The target is an HMA (heavy-metal-associated) domain-containing protein, and the sequence used here may represent a single domain of it.

Target sequence: MSVSTYTVTGMTCGHCVSSVKEEVGEVPGVTGVDVDLQSGRVDVSGDPLDDAAIRAAIAEAGYEVAG

The starting design is an 86-residue minibinder: SEEIRRAARIARRVIRRNPREFREVRRRGREDPELVRRFAMKVALRVLEQMTREEGLEGEPEEPRRHRLALYYVIAKLVIRRMAAQ

Predicted starting complex, target first:
Amino acid sequence: MSVSTYTVTGMTCGHCVSSVKEEVGEVPGVTGVDVDLQSGRVDVSGDPLDDAAIRAAIAEAGYEVAG
Amino acid sequence: SEEIRRAARIARRVIRRNPREFREVRRRGREDPELVRRFAMKVALRVLEQMTREEGLEGEPEEPRRHRLALYYVIAKLVIRRMAAQ
């Protein structure tokens, strides 16, 4: 079990948070997603945590990962 | 990035070889999300098989393989959605 942190830009409302949680949560291995709308921080818990898969899921939700 | 591009090409080929299932996903996918998830997993497993053969990874430990499956599943969903949108 590990936690990876991503900074996501473009989230402006509560529905944005739900979309990110749903898309990232469907990635095999992910067991938890915590989104802080104010900062844009997304904490992902799970095993495995594949960075490329998670970044792709965030992009599919419509947002960008900083860095 | 090259892995992602190659996986996407294989995913498109797998989808094209399964036109009846893809048609059902296009027709019913919005109202039945499980249908989309099942088809995406089927596509992802076929991508995993083909990538394993191409890269010679038949002896790969389970952990790296689970990572690849996670990536290929997300790629499969993306390709399915893109092809469904035409």
């Amino acid at each position: 079990m590990s936690v990876s942190t991503y900074t996501v830009t473009g989230m402006t409302c509560g529905h944005c948070v739900s979309s990110v949680k749903e898309e990232v949560g469907e990635v095999p291995g992910v067991t938890g997603v915590d989104v802080d709308l104010q900062s844009g921080r997304v904490d992902v818990s799970g095993d495995p945590l594949d960075d490329a898969a998670i970044r792709a899921a965030i992009a599919e939700a419509g947002y960008e990962v900083a860095g | 990035s090259e892995e992602i591009r190659r996986a996407a090409r294989i995913a498109r080929r797998v989808i094209r070889r399964n036109p009846r299932e893809f048609r059902e996903v296009r027709r019913r996918g919005r109202e039945d999300p499980e249908l989309v998830r099942r088809f995406a997993m089927k596509v992802a497993l076929r991508v995993l098989e083909q990538m394993t053969r191409e890269e010679g990874l038949e002896g790969e430990p389970e952990e790296p393989r689970r990572h690849r499956l996670a990536l290929y599943y997300v790629i499969a969903k993306l390709v399915i959605r893109r092809m469904a949108a035409q």

The site on the target is a small nonpolar patch with acidic residues on either side. The loop residues V27 and P28 and the helical alanines A52, A53, A56 and A57 form the patch. To one side runs a loop comprising D47, P48, L49 and D50, and to the other lie the helical glutamates E23, E26 and E60.

The binder covers this site mainly with its fourth helix. Its R66 and H67 meet the acidic loop, its A70, L71, Y73 and V74 rest on the nonpolar patch, and its K77 and R81 pair with the glutamates, joined by R37 from the third helix. All structures described here are computed, and whether a mutation strengthens binding, weakens it or leaves it alone is likewise assessed by computation rather than measurement. Each step mutates the incumbent, meaning the best binder so far, and is compared with it.

## Step 1: H67F

With H67F, predicted affinity is far lower. In the incumbent, binder H67 lies against target P48 and D50 and forms a hydrogen bond with D50, whereas the mutant cannot be placed reliably on the target. Phenylalanine retains a ring but has no polar atoms to offer the aspartate, which suggests that ring packing alone is insufficient here. The starting design remains the incumbent.

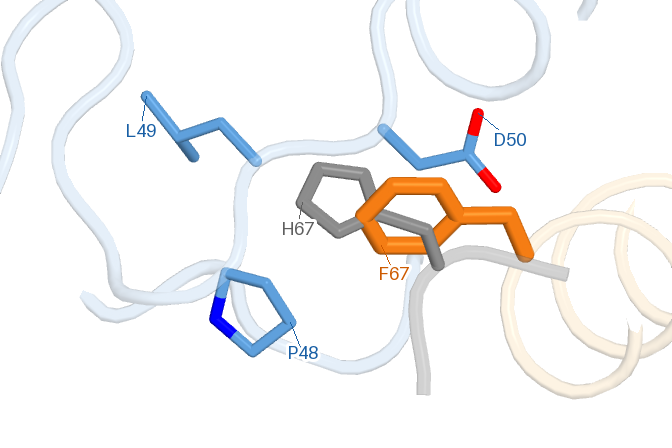
H67F beside target P48, L49 and D50, with the old side chain in gray, the new one in orange and target residues in blue. In every panel, a dashed line is a polar contact in that particular model; some don't hold up in repeat predictions, and the text doesn't count them.

## Step 2: A70L/R81Q

The pair A70L/R81Q lowers predicted affinity sharply and is discarded. Binder A70 sits against target P28, while binder R81 forms salt bridges with target E23 and E60. Leucine may crowd the first contact, and glutamine removes the charge behind the second. No dependable complex emerges, and the two effects cannot be separated.

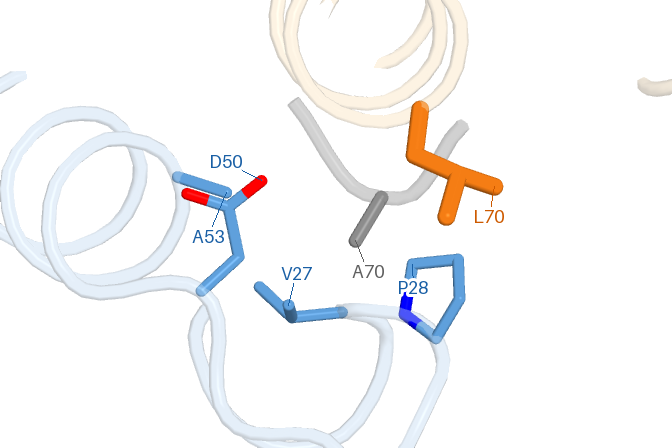
A70L with target V27, P28, D50 and A53.

## Step 3: A70S/R81K

Predicted affinity is also much lower for A70S/R81K, which is not kept. These mutations are chemically milder, yet the binding mode again becomes uncertain. Serine would bring a hydroxyl next to the nonpolar target P28, and lysine, although still positive, may span target E23 and E60 less well than the broad guanidinium group of arginine. Either could be responsible.

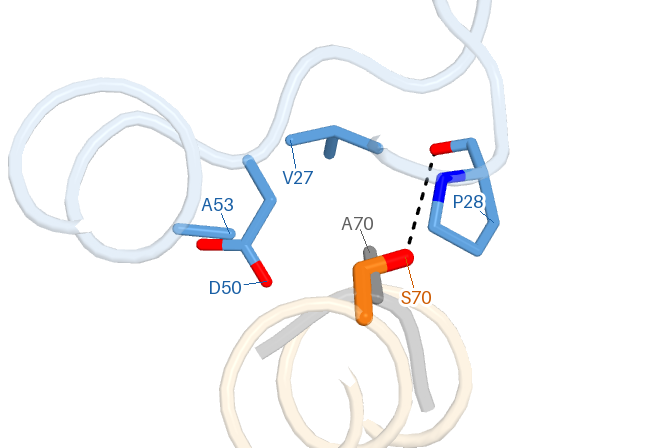
A70S among target V27, P28, D50 and A53.

## Step 4: R66E/H67A

R66E/H67A gives far lower predicted affinity, leaving the incumbent in place. Binder R66 originally lies along target P48 and holds target D47 through both a salt bridge and a hydrogen bond to its backbone. Glutamate reverses that charge, and alanine removes the histidine's bond to target D50. The mutant has no well-defined position, plausibly because both attachments to the acidic loop are disturbed.

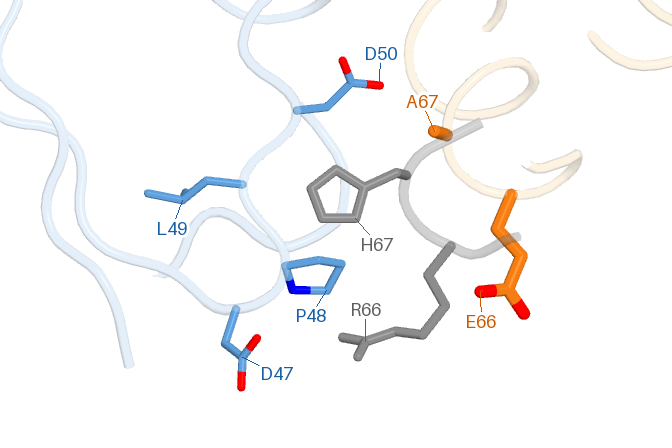
R66E/H67A next to target D47, P48, L49 and D50.

## Step 5: R66E/H67E

For R66E/H67E, predicted affinity again falls steeply, and the pair is dropped. Two carboxylates now replace the partners of target D47 and D50. Repulsion is a reasonable inference, although the modelled complex is too uncertain to show new contacts.

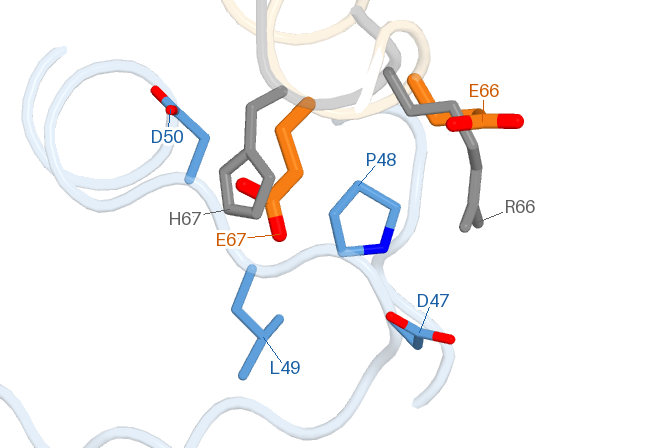
R66E/H67E superimposed on the incumbent's pose, with target D47, P48, L49 and D50.

## Step 6: R66E

R66E alone is enough to make predicted affinity far lower. Even with binder H67 intact, no reliable binding mode is found once the arginine facing target D47 becomes an acid, probably because attraction gives way to repulsion. The mutation is rejected. Since it could account for both preceding losses, those steps say little about H67A or H67E individually.

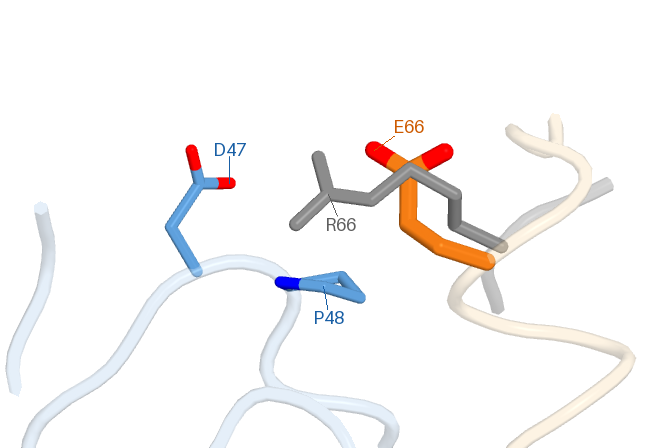
R66E overlaid on the incumbent's pose near target D47 and P48.

## Step 7: L71F/R81E

The L71F/R81E mutant has much lower predicted affinity and is set aside. In the incumbent, binder L71 covers target A52 and A53, and binder R81 bridges target E23 and E60. A rigid ring may fit the alanines poorly, and a glutamate would face two like charges. The mutant's placement is unresolved, and this step cannot apportion the loss.

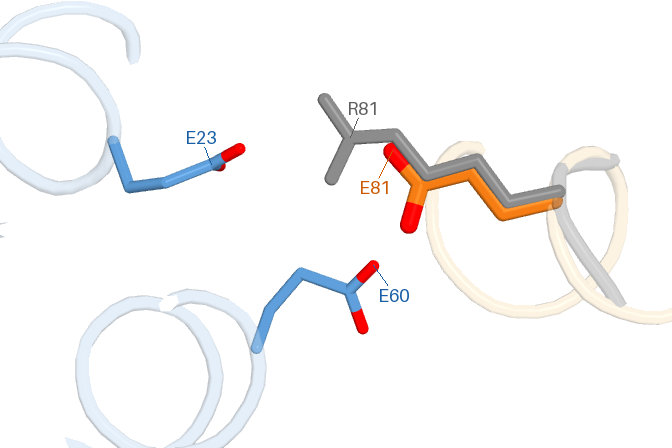
R81E laid onto the incumbent's pose, with target E23 and E60.

## Step 8: H67K

H67K leaves predicted affinity far below that of the incumbent, which stands. A lysine might seem a natural partner for target D50, but it yields no trustworthy complex. Together with H67F, this suggests that histidine suits the position by combining a compact ring against target P48 with a well-placed hydrogen bond to D50.

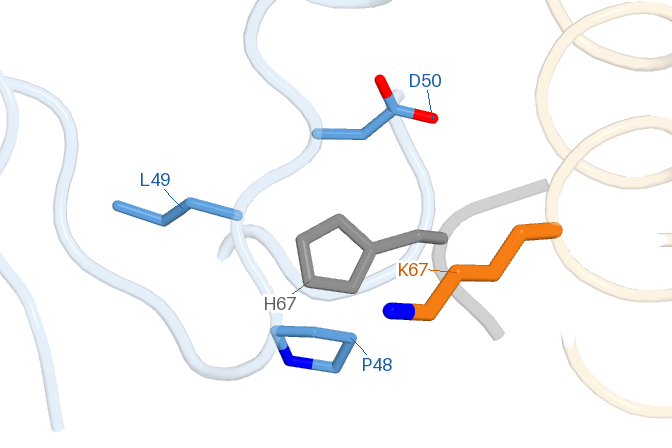
H67K with target P48, L49 and D50.

## Step 9: H67D/A70R

A large drop in predicted affinity follows H67D/A70R, and neither mutation is retained. Aspartate puts a negative charge where histidine bonded to target D50, while arginine needs far more room than alanine occupies against target P28. Both are plausible liabilities, though the mutant's own contacts cannot be established.

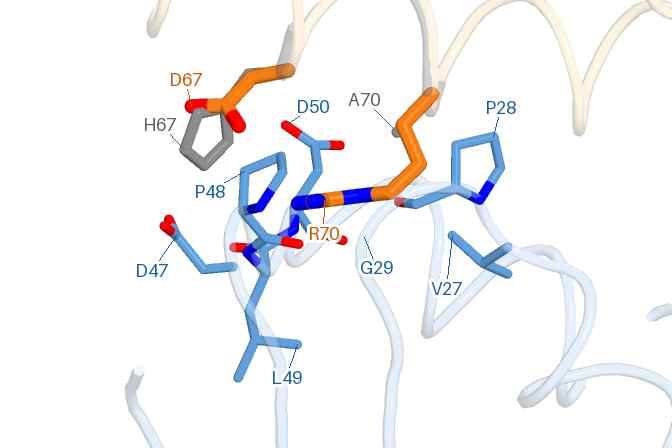
H67D/A70R superimposed on the incumbent's pose, with target V27 to G29 and D47 to D50.

## Step 10: L78Q

With L78Q, predicted affinity is far higher. Binder L78 only grazes target E60, whereas Q78 lies against that glutamate and forms a hydrogen bond with the backbone of target A56. The longer reach and polar tip of glutamine appear to draw a marginal position into the interface. This mutant becomes the incumbent.

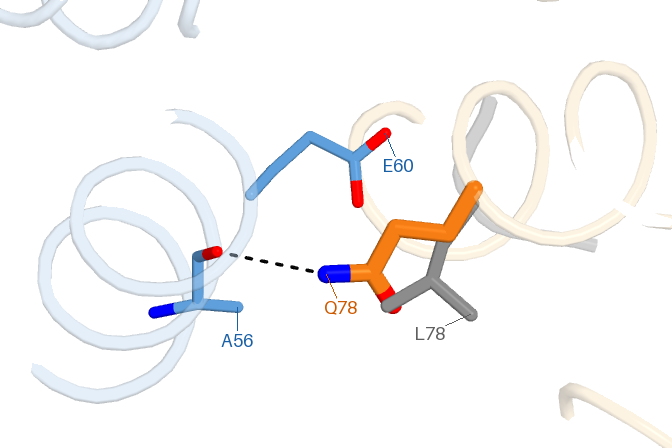
L78Q beside target A56 and E60.

## Step 11: A70R/Q78R

Predicted affinity is much lower after A70R/Q78R. The mutations replace the small contact with target P28 and the glutamine that engages target A56 and E60, and the binder no longer adopts a credible pose. A70R has now appeared in two heavy losses, but never alone, so the effect of arginine at position 78 remains open. The incumbent keeps A70 and Q78.

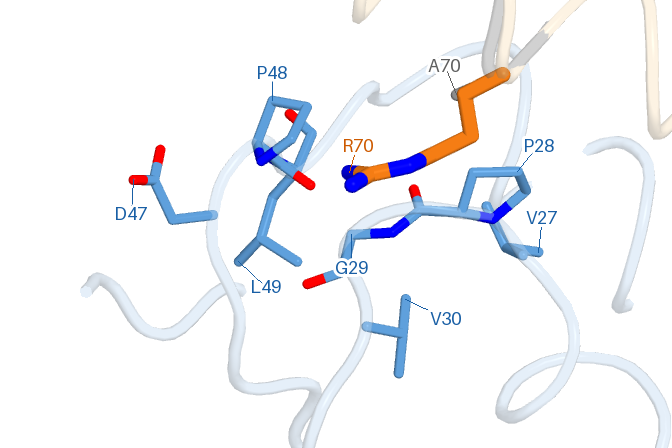
A70R overlaid on the incumbent's pose, with target V27 to V30 and D47 to L49.

## Step 12: Y73F/Q78M

Y73F/Q78M gives higher predicted affinity, and both mutations are carried forward. Binder Y73 touches target P28, while F73 contacts E26 as well. Binder M78 still rests against target E60 but gives up the hydrogen bond to A56, so that bond is evidently dispensable in this setting. This step alone does not reveal which mutation supplies the gain.

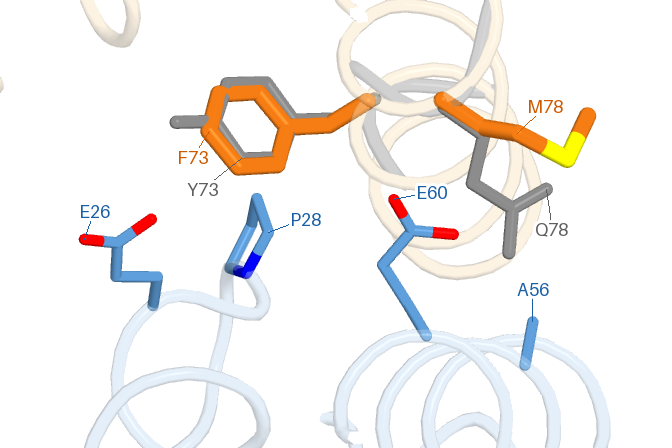
Y73F/Q78M with target E26, P28, A56 and E60.

## Step 13: V74L

V74L lowers predicted affinity greatly and is not adopted. Binder V74 occupies the centre of the nonpolar patch, among target V27, A53 and A56. Leucine is just one carbon larger, but it branches differently, and the mutant cannot be positioned with confidence. The fit here probably depends on shape as well as hydrophobicity.

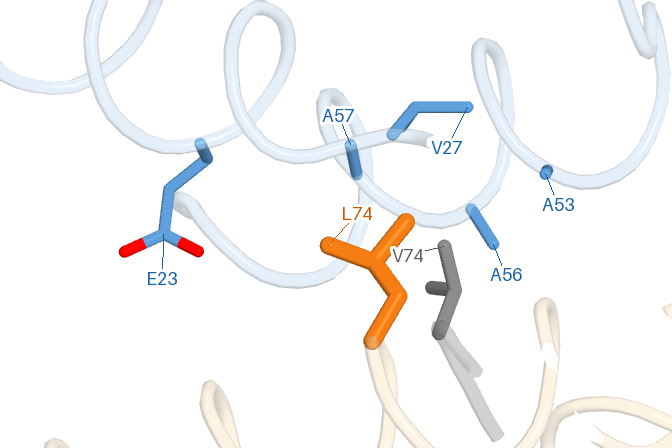
V74L amid target E23, V27, A53, A56 and A57.

## Step 14: H67Y/M78I

For H67Y/M78I, predicted affinity is far lower, so the incumbent is unchanged. Tyrosine puts a larger ring where histidine meets target P48 and D50, and isoleucine is shorter than the methionine that reaches target E60. The new contacts are indeterminate. Earlier single mutations cast suspicion on position 67, but isoleucine may contribute too.

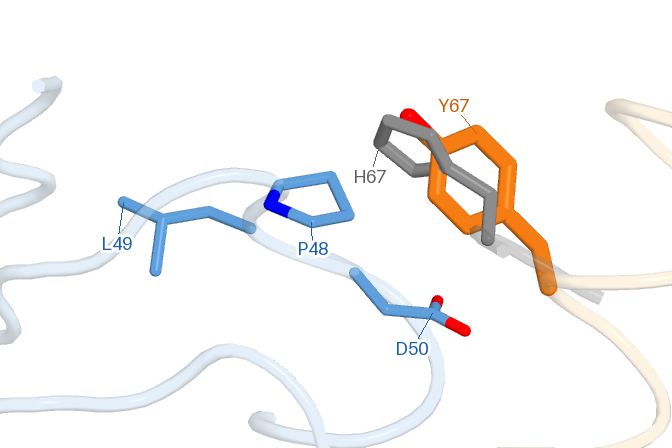
H67Y next to target P48, L49 and D50.

## Step 15: L71F

On its own, L71F results in much lower predicted affinity and is rejected. Leucine lies over target A52 and A53, whereas the phenylalanine mutant has no reliable bound arrangement, perhaps because the ring holds the two helices apart. The loss in step 7 therefore need not have come from R81E.

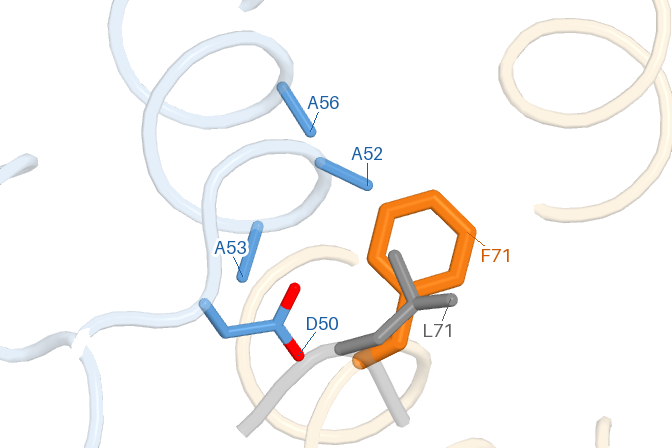
L71F with target D50, A52, A53 and A56.

## Step 16: F73Y

The reversion F73Y leaves predicted affinity essentially unchanged, and the incumbent retains F73. Tyrosine keeps the contact with target P28 and loses that with E26, which thus seems to matter little. Because M78 is present with either ring, the gain in step 12 most likely comes from Q78M, although the contacts do not explain why methionine should surpass glutamine.

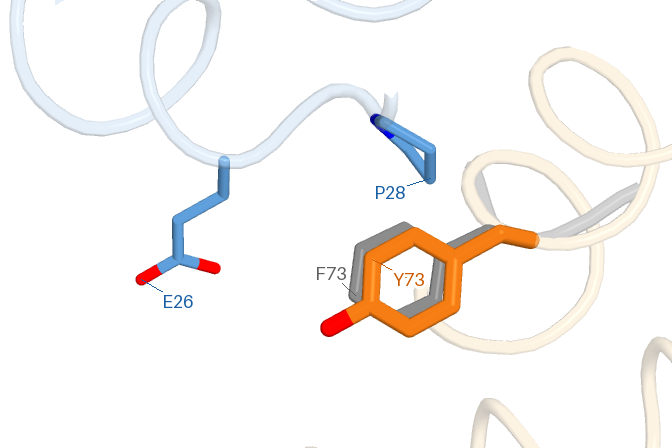
F73Y beside target E26 and P28.

## The resulting design and its interface

The best design overall is that of step 12. It differs from the start by Y73F/L78M, its predicted affinity is far higher, and its interface is modelled with confidence.

Final sequence: SEEIRRAARIARRVIRRNPREFREVRRRGREDPELVRRFAMKVALRVLEQMTREEGLEGEPEEPRRHRLALYFVIAKMVIRRMAAQ

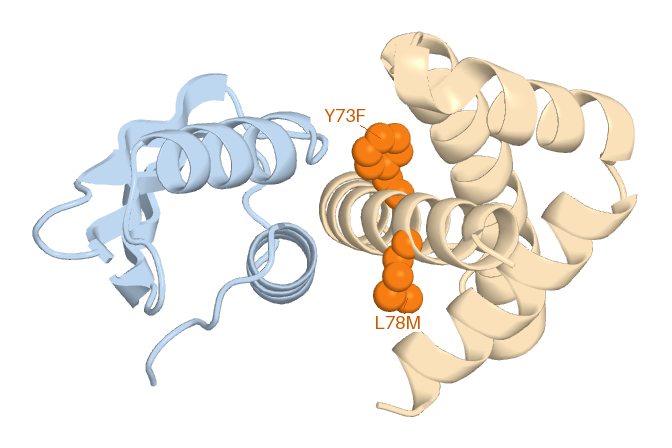
The whole final complex, with the target in pale blue, the binder in pale orange and the mutated side chains F73 and M78 as orange spheres.

Against this target, the predictions favor a helix with a closely fitted nonpolar centre and basic or hydrogen-bonding residues on either side. At the target's acidic loop, they favor binder R66 beside D47 and H67 beside P48 and D50, and disfavor glutamate at 66 and phenylalanine or lysine at 67. Across the patch, binder R37, K77 and R81 supply positive partners for target E23, E26 and E60, although the first two are never mutated and R81 changes only alongside other positions.

In the centre, the predictions prefer binder L71 and V74 to the bulkier F71 and L74. Alanine is the safest choice at 70, with the caveat that its replacements all come in pairs, and position 73 accepts either phenylalanine or tyrosine against target P28. The predicted gains trace to binder position 78, where glutamine and, apparently more so, methionine improve on leucine. The favored binder thus extends a long, flexible, uncharged side chain toward target E60, while avoiding extra bulk over the nonpolar patch and negative charge opposite the acidic loop.